# Minibinder design review: Suppressor of forked domain-containing protein

The target was a Suppressor of forked domain-containing protein from Mesangiospermae, possibly a single domain of it.

Target sequence: MRSVQHISSAPGFLAMYERTRQYTLADELLDRMTKRFKTSCNIWLRCIQLALKQSKDLEYIKSIVKCALLSIPQSKRIKFLSQTAILEFKRGVPEEGRSRFELILRESPKRTDLWSVYLDQVIKHL

Starting binder sequence: MTKEQEYPIYKALFPYLLHYRLYKLYKKKYEEDGGNSPELSRKVFDNAKAASEYAKLHLYLVKNA

Predicted complex (target, then binder):
Amino acid sequence: MRSVQHISSAPGFLAMYERTRQYTLADELLDRMTKRFKTSCNIWLRCIQLALKQSKDLEYIKSIVKCALLSIPQSKRIKFLSQTAILEFKRGVPEEGRSRFELILRESPKRTDLWSVYLDQVIKHL
Amino acid sequence: MTKEQEYPIYKALFPYLLHYRLYKLYKKKYEEDGGNSPELSRKVFDNAKAASEYAKLHLYLVKNA
Repeated sequence: MRSVQHISSAPGFLAMYERTRQYTLADELLDRMTKRFKTSCNIWLRCIQLALKQSKDLEYIKSIVKCALLSIPQSKRIKFLSQTAILEFKRGVPEEGRSRFELILRESPKRTDLWSVYLDQVIKHL
Repeated sequence: MTKEQEYPIYKALFPYLLHYRLYKLYKKKYEEDGGNSPELSRKVFDNAKAASEYAKLHLYLVKNA
């Protein structure tokens, strides 16, 4: 049996579905998790990661980002966006990752830590 | 300073740092390869030139901010 019966066991089942490439089950579980844990930055990042692994189009990714930013606390927005950009570099869409870092840094240009992360990503994925 | 004044200054620094690090990376690879690769030699030169050009742009923006 691969269905999640209780939300408290969901992280274990999600990891299993991802490892076994059962993406339909993983997507269904993540939909439930985002409704239950809508302020969790990590759950939304799992949605991005899974969508990128499945090569979903740009508009699909943008819709997840939009929903996440409406739901997570303001204090988590930069963490969510920078981690999304890192995932975009990792999953072969570096142009989107660069654009996302530049949008973050236009609003927070003194964040030299984020300029450094951005630089590292560009060099790593040349 | 405002974000609008700061962003161009910090943004201009990024390509300088990028090309400087690529210059060092390709210089190391060129030396490790025995100093005989025209492709690596060109990458060393191009990145050194780009780093110099972006350093001048950064200085200009700082002086005119």

Every structure and outcome below was predicted by computation, and none was confirmed by experiment.

## Round 1: P8A and L25I

Think of P8A with L25I as a predicted upgrade to binding. Both lay in the binder's first helix, and neither original residue held a steady target contact. A8 still made none, while I25 grazed target I123. Elsewhere, binder K3 gained a hydrogen bond to the backbone of target E107, and binder K11 lost its packing against target W115. Alanine suits a helix better than proline does, so P8A may have steadied the binding surface, though neither change was tested alone. This design became the parent.

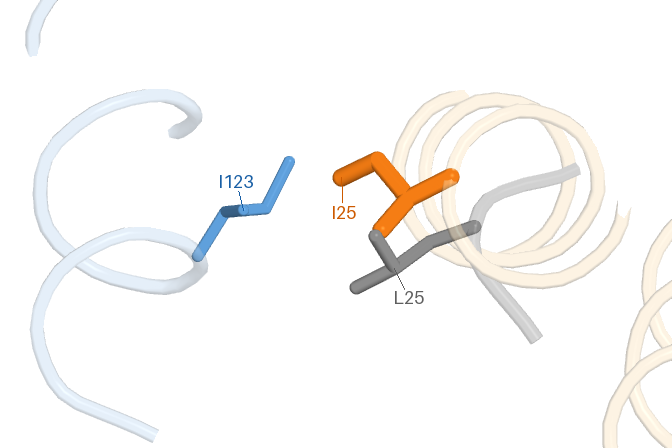
L25I beside target I123, with the old side chain in gray, the new one in orange and the target in blue. These views use one predicted model apiece and draw its polar contacts as dashes; the text goes by what most predictions agree on, which may be fewer bonds.

## Round 2: Y7R and K11M

Y7R with K11M likely disfavored complex formation, and strongly. In the parent, binder Y7 hydrogen-bonded to target E102 and lay against L105, R106, P109 and W115, while binder K11 formed a salt bridge with E102. The variant could not be placed on the target with confidence. Arginine may have been a poor fit beside target R106, and methionine had no charge to pair with E102. The parent was kept.

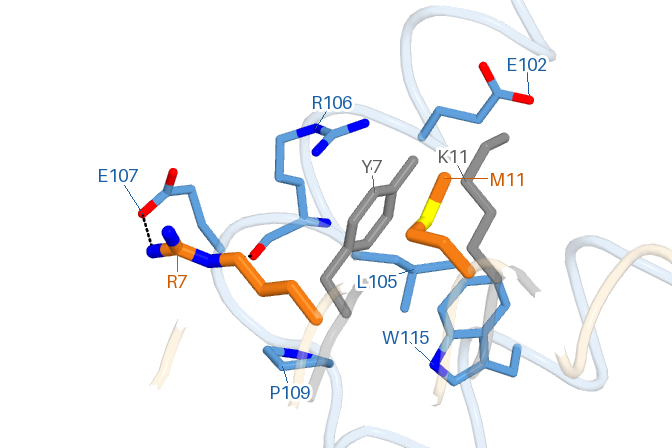
Y7R and K11M with target E102, L105, R106, E107, P109 and W115.

## Round 3: Y10H and F14T

With Y10H and F14T made, the binder was predicted to bind much worse. Binder Y10 had rested on target P109, K110, T112 and W115, and binder F14 on target W115, Y118, L119 and V122. No reliable binding arrangement emerged for the variant. Smaller, more polar side chains probably left the greasy surface around target W115 poorly covered, but the blame could not be divided. Both changes were dropped.

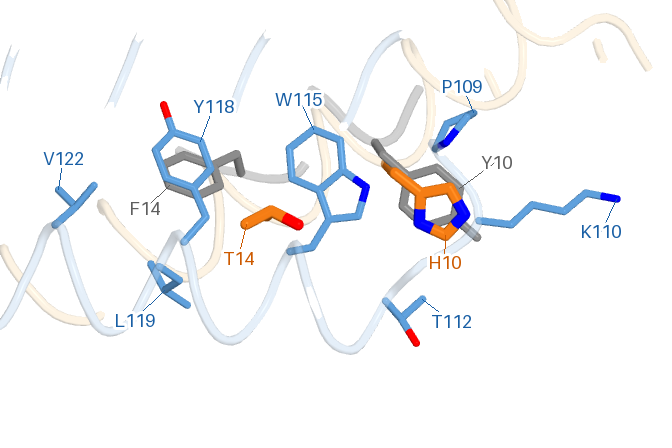
Y10H and F14T with target P109, K110, T112, W115, Y118, L119 and V122.

## Round 4: R21Y and L22I

Predicted binding after R21Y and L22I: sharply reduced. Binder Y21 kept the arginine's packing against target L119 and I123 but lost its salt bridge to D120. Binder I22 met target L126, as the leucine had. The missing salt bridge was the visible difference, although that did not establish it as the cause. The parent stood.

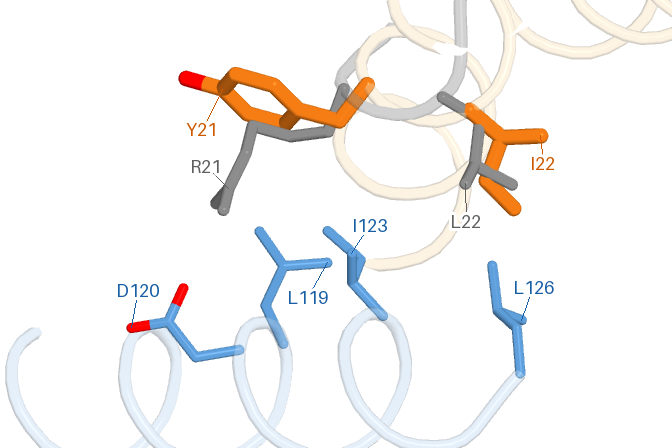
R21Y and L22I with target L119, D120, I123 and L126.

## Round 5: F14L and I25Q

Under F14L and I25Q, modelled binding deteriorated greatly versus the parent. Binder L14 still reached target Y118 and L119 but, unlike phenylalanine, missed W115 and V122. Binder Q25 brushed target I123 just as isoleucine had. The contacts therefore pointed to position 14, suggesting that a hydrophobic side chain without the broad ring was too small for this patch. Neither change was kept.

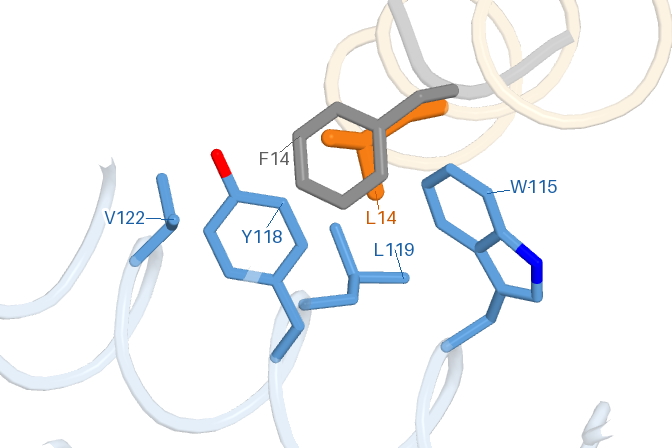
F14L with target W115, Y118, L119 and V122.

## Round 6: P15L and A55G

With P15L and A55G installed, the design was predicted to be a far superior binder. Position 15 in the binder's first helix and position 55 in its second had no steady target contact before or after. However, binder K11 regained its packing against target W115, and binder L22 now reached target I123.

Proline cannot donate a backbone hydrogen bond, so replacing it next to binder F14 may have let the helix seat better. That was only an inference, since A55G came with it. This design became the parent, carrying P8A, P15L, L25I and A55G.

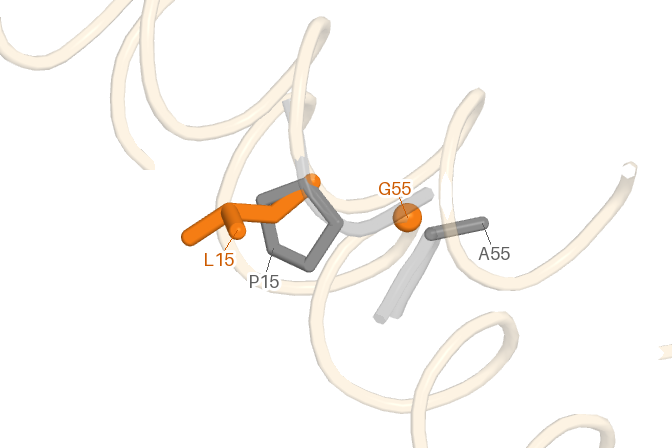
P15L and A55G, with no target residue near enough to be drawn.

## Round 7: Q5E and Y16F

Think of Q5E with Y16F as neutral for predicted binding. Neither position in the binder's first helix engaged the target steadily in either design, which probably explains why the added charge and lost hydroxyl mattered little. The round 6 parent remained.

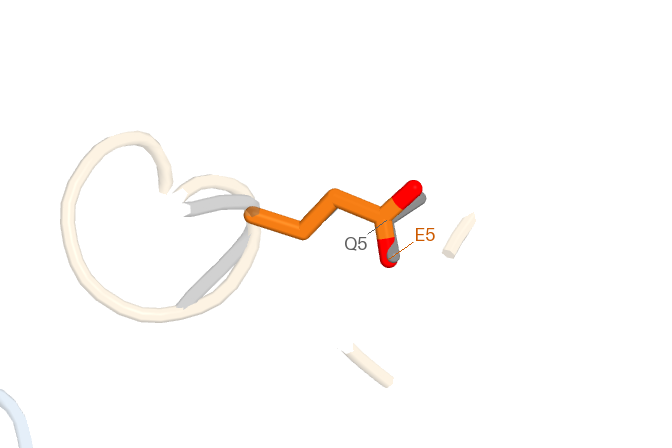
Q5E, with no target residue within drawing range.

## Round 8: F14V and R21H

F14V with R21H was expected to disfavor complex formation heavily. In this parent, binder F14 covered target W115, Y118 and L119; valine lost Y118. Binder H21 stayed against target I123 but gave up the salt bridge to D120. Binder Y10 also slipped off target K110, and binder L22 off target I123. As in round 5, a smaller residue at 14 may have loosened the fit, though R21H could have contributed. The pair was discarded.

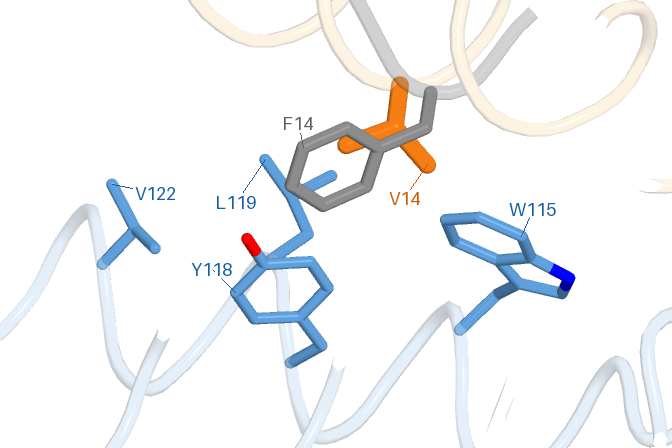
F14V with target W115, Y118, L119 and V122.

## Round 9: Y7F and F14Y

With Y7F and F14Y made, the binder was predicted to bind about equally well. Binder F7 lost the hydrogen bond to target E102 but still lay against L105, R106 and W115. Binder Y14 kept the phenylalanine's partners. Binder K11 gained packing against target E102 and binder R21 against target L119, while binder K3 lost its salt bridge to target E107. The rings appeared to matter more than the hydroxyls. The parent was retained.

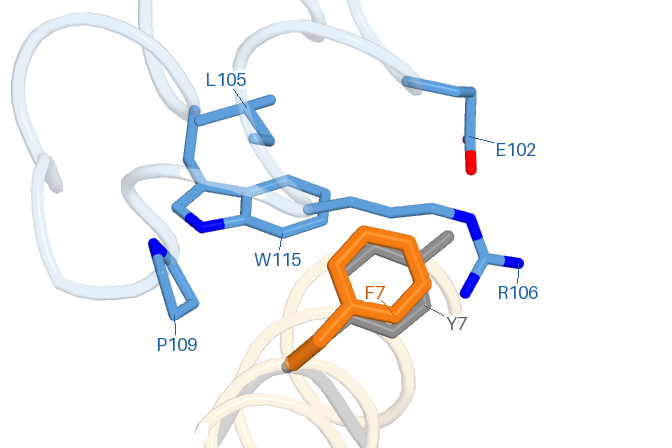
Y7F with target E102, L105, R106, P109 and W115.

## Round 10: F14H and L18R

Predicted binding after F14H and L18R: greatly reduced. Binder L18 had nestled against target L119, V122 and I123, a helical turn beyond F14 and its patch. The variant yielded no trustworthy complex. A polar ring and a charged side chain would both be costly to bury on this hydrophobic surface, so either could have been responsible. Neither was carried forward.

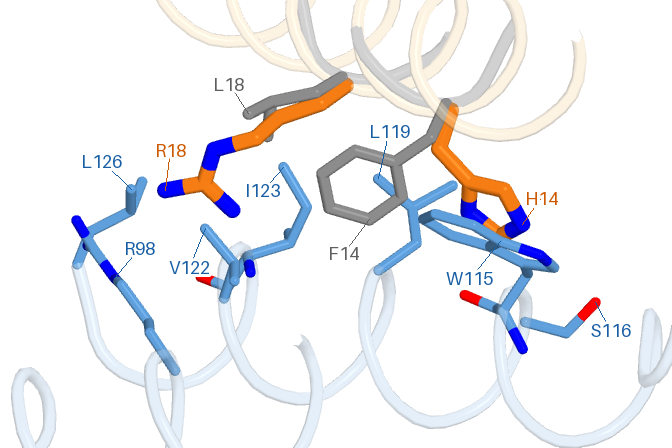
F14H and L18R laid onto the parent's pose, with target residues including W115, L119, V122 and I123.

## Round 11: E6G and F14Y

Under E6G and F14Y, modelled binding held roughly steady versus the parent. Binder E6 had packed against target P109 and K110 and formed a salt bridge with K110; glycine only skimmed P109. Binder K3 lost its contact with target P109 and its hydrogen bond to the E107 backbone. Binder Y14 again covered target W115, Y118 and L119, and binder R21 gained target L119. The polar contacts near the binder's N-terminus thus seemed dispensable, unless the tyrosine offset their loss. The parent stayed.

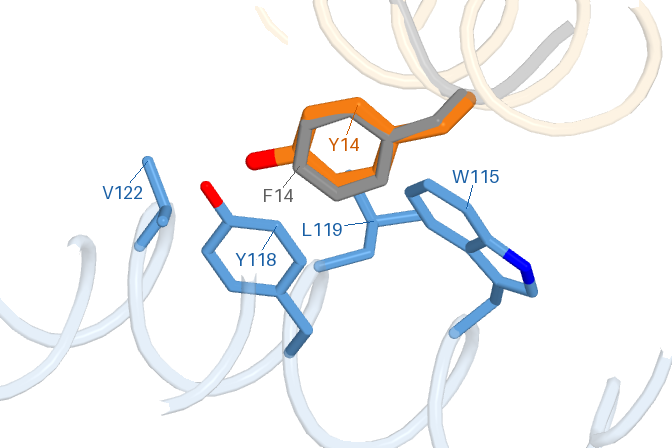
F14Y with target W115, Y118, L119 and V122.

## Round 12: L17Y and R21Y

With L17Y and R21Y installed, the design was predicted to be a roughly equivalent binder. Binder position 17 only grazed target L119 with either side chain. Binder Y21 lost the salt bridge to target D120, kept I123 and added L119. The same R21Y had been part of a large predicted loss in round 4, with a different parent and partner change, so the salt bridge was apparently not essential here. The parent was unchanged.

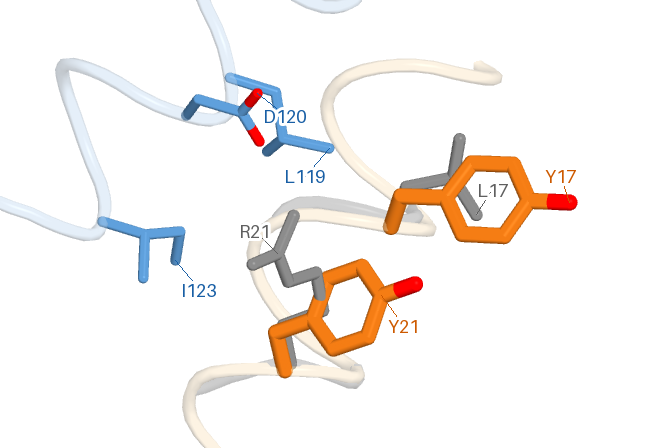
R21Y and L17Y with target L119, D120 and I123.

## Round 13: Y7D and L17E

Think of Y7D with L17E as a major predicted downgrade to binding. Binder D7 lost the hydrogen bond to target E102 and made only glancing contact with L105, R106, P109 and W115. Binder E17 stayed marginal to target L119. Binder K3 lost packing against target E107, while binder R21 gained target L119. Since phenylalanine had been tolerated at 7, losing the ring was a likelier cause than losing the hydrogen bond. The new negative charges, near target E102 and D120, may also have hurt. Both changes were set aside.

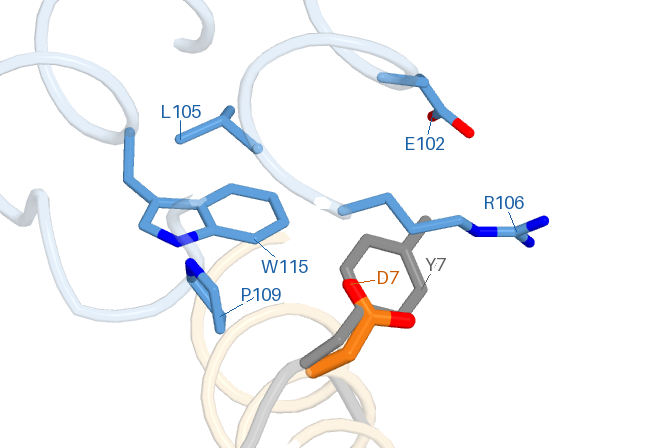
Y7D with target E102, L105, R106, P109 and W115.

## Round 14: N36K and L59A

N36K with L59A likely left complex formation about the same. Binder position 36 lay in a loop and position 59 in the second helix, and neither made steady target contact before or after. The parent was kept.

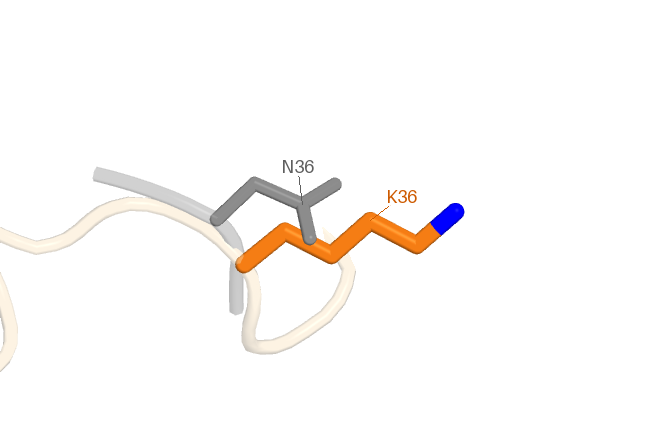
N36K, with no target residue close enough to appear.

## Round 15: R21Q and L22I

With R21Q and L22I made, the binder was expected to bind about as well as the parent. Binder Q21 kept target I123 without the D120 salt bridge, and binder I22 kept target L126 but lost I123. Each change from round 4 had now been tolerated in another setting. That earlier loss may have reflected their combination or the older parent, which still had P15; the contacts did not settle it. The parent stood.

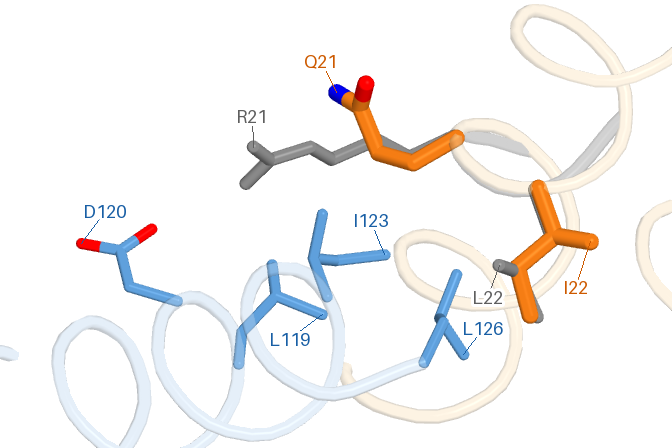
R21Q and L22I with target L119, D120, I123 and L126.

## Round 16: Y10F and R21K

Predicted binding after Y10F and R21K: essentially unchanged. Binder F10 preserved the tyrosine's packing against target P109, K110, T112 and W115, suggesting that the hydroxyl added little. Binder K21 lay against target L119 and I123 but, despite its charge, formed no salt bridge with D120. The parent was retained.

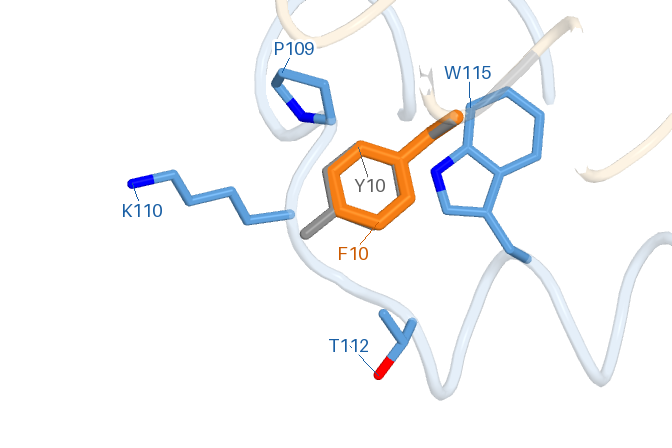
Y10F with target P109, K110, T112 and W115.

## The final design and what the target wants

The best design came from round 6 and carried P8A, P15L, L25I and A55G. It was predicted to bind far better than the start, with a confidently modelled interface.

Final binder sequence: MTKEQEYAIYKALFLYLLHYRLYKIYKKKYEEDGGNSPELSRKVFDNAKAASEYGKLHLYLVKNA

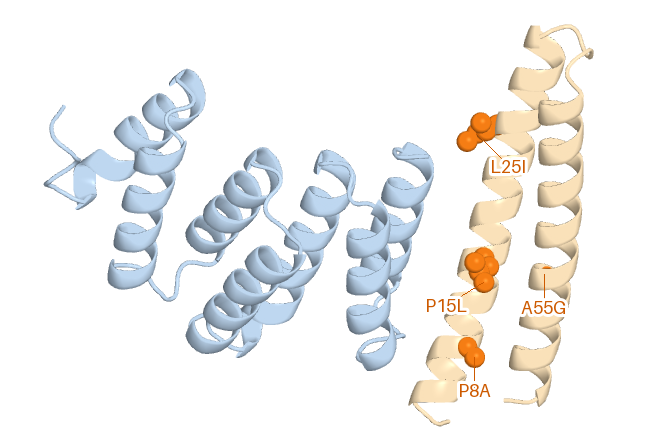
The final complex, with the target in pale blue, the binder in pale orange and the side chains that differ from the start as orange spheres.

The predictions favored one binder helix presenting large aromatic rings at positions 7, 10 and 14 around target W115. Phenylalanine and tyrosine both served at each. Every variant with a smaller or charged residue at one of these sites fared far worse, though each also carried a second change. The favored design kept hydrophobic L18 against target L119, V122 and I123, and K11 paired with target E102. Each was replaced only alongside an aromatic position, so their individual importance remained uncertain.

The edges were more forgiving. In the final parent, the salt bridges from binder K3, E6 and R21 to target E107, K110 and D120 could each be lost with little predicted cost. Binder position 21 accepted tyrosine, glutamine or lysine, and position 22 accepted isoleucine against target L126.

Both predicted gains came in rounds that removed a proline from the binding helix, at positions without steady target contact. On balance, the predictions favored keeping that helix free of interruptions, preserving its aromatic face, and avoiding small or charged side chains over the target's hydrophobic patch.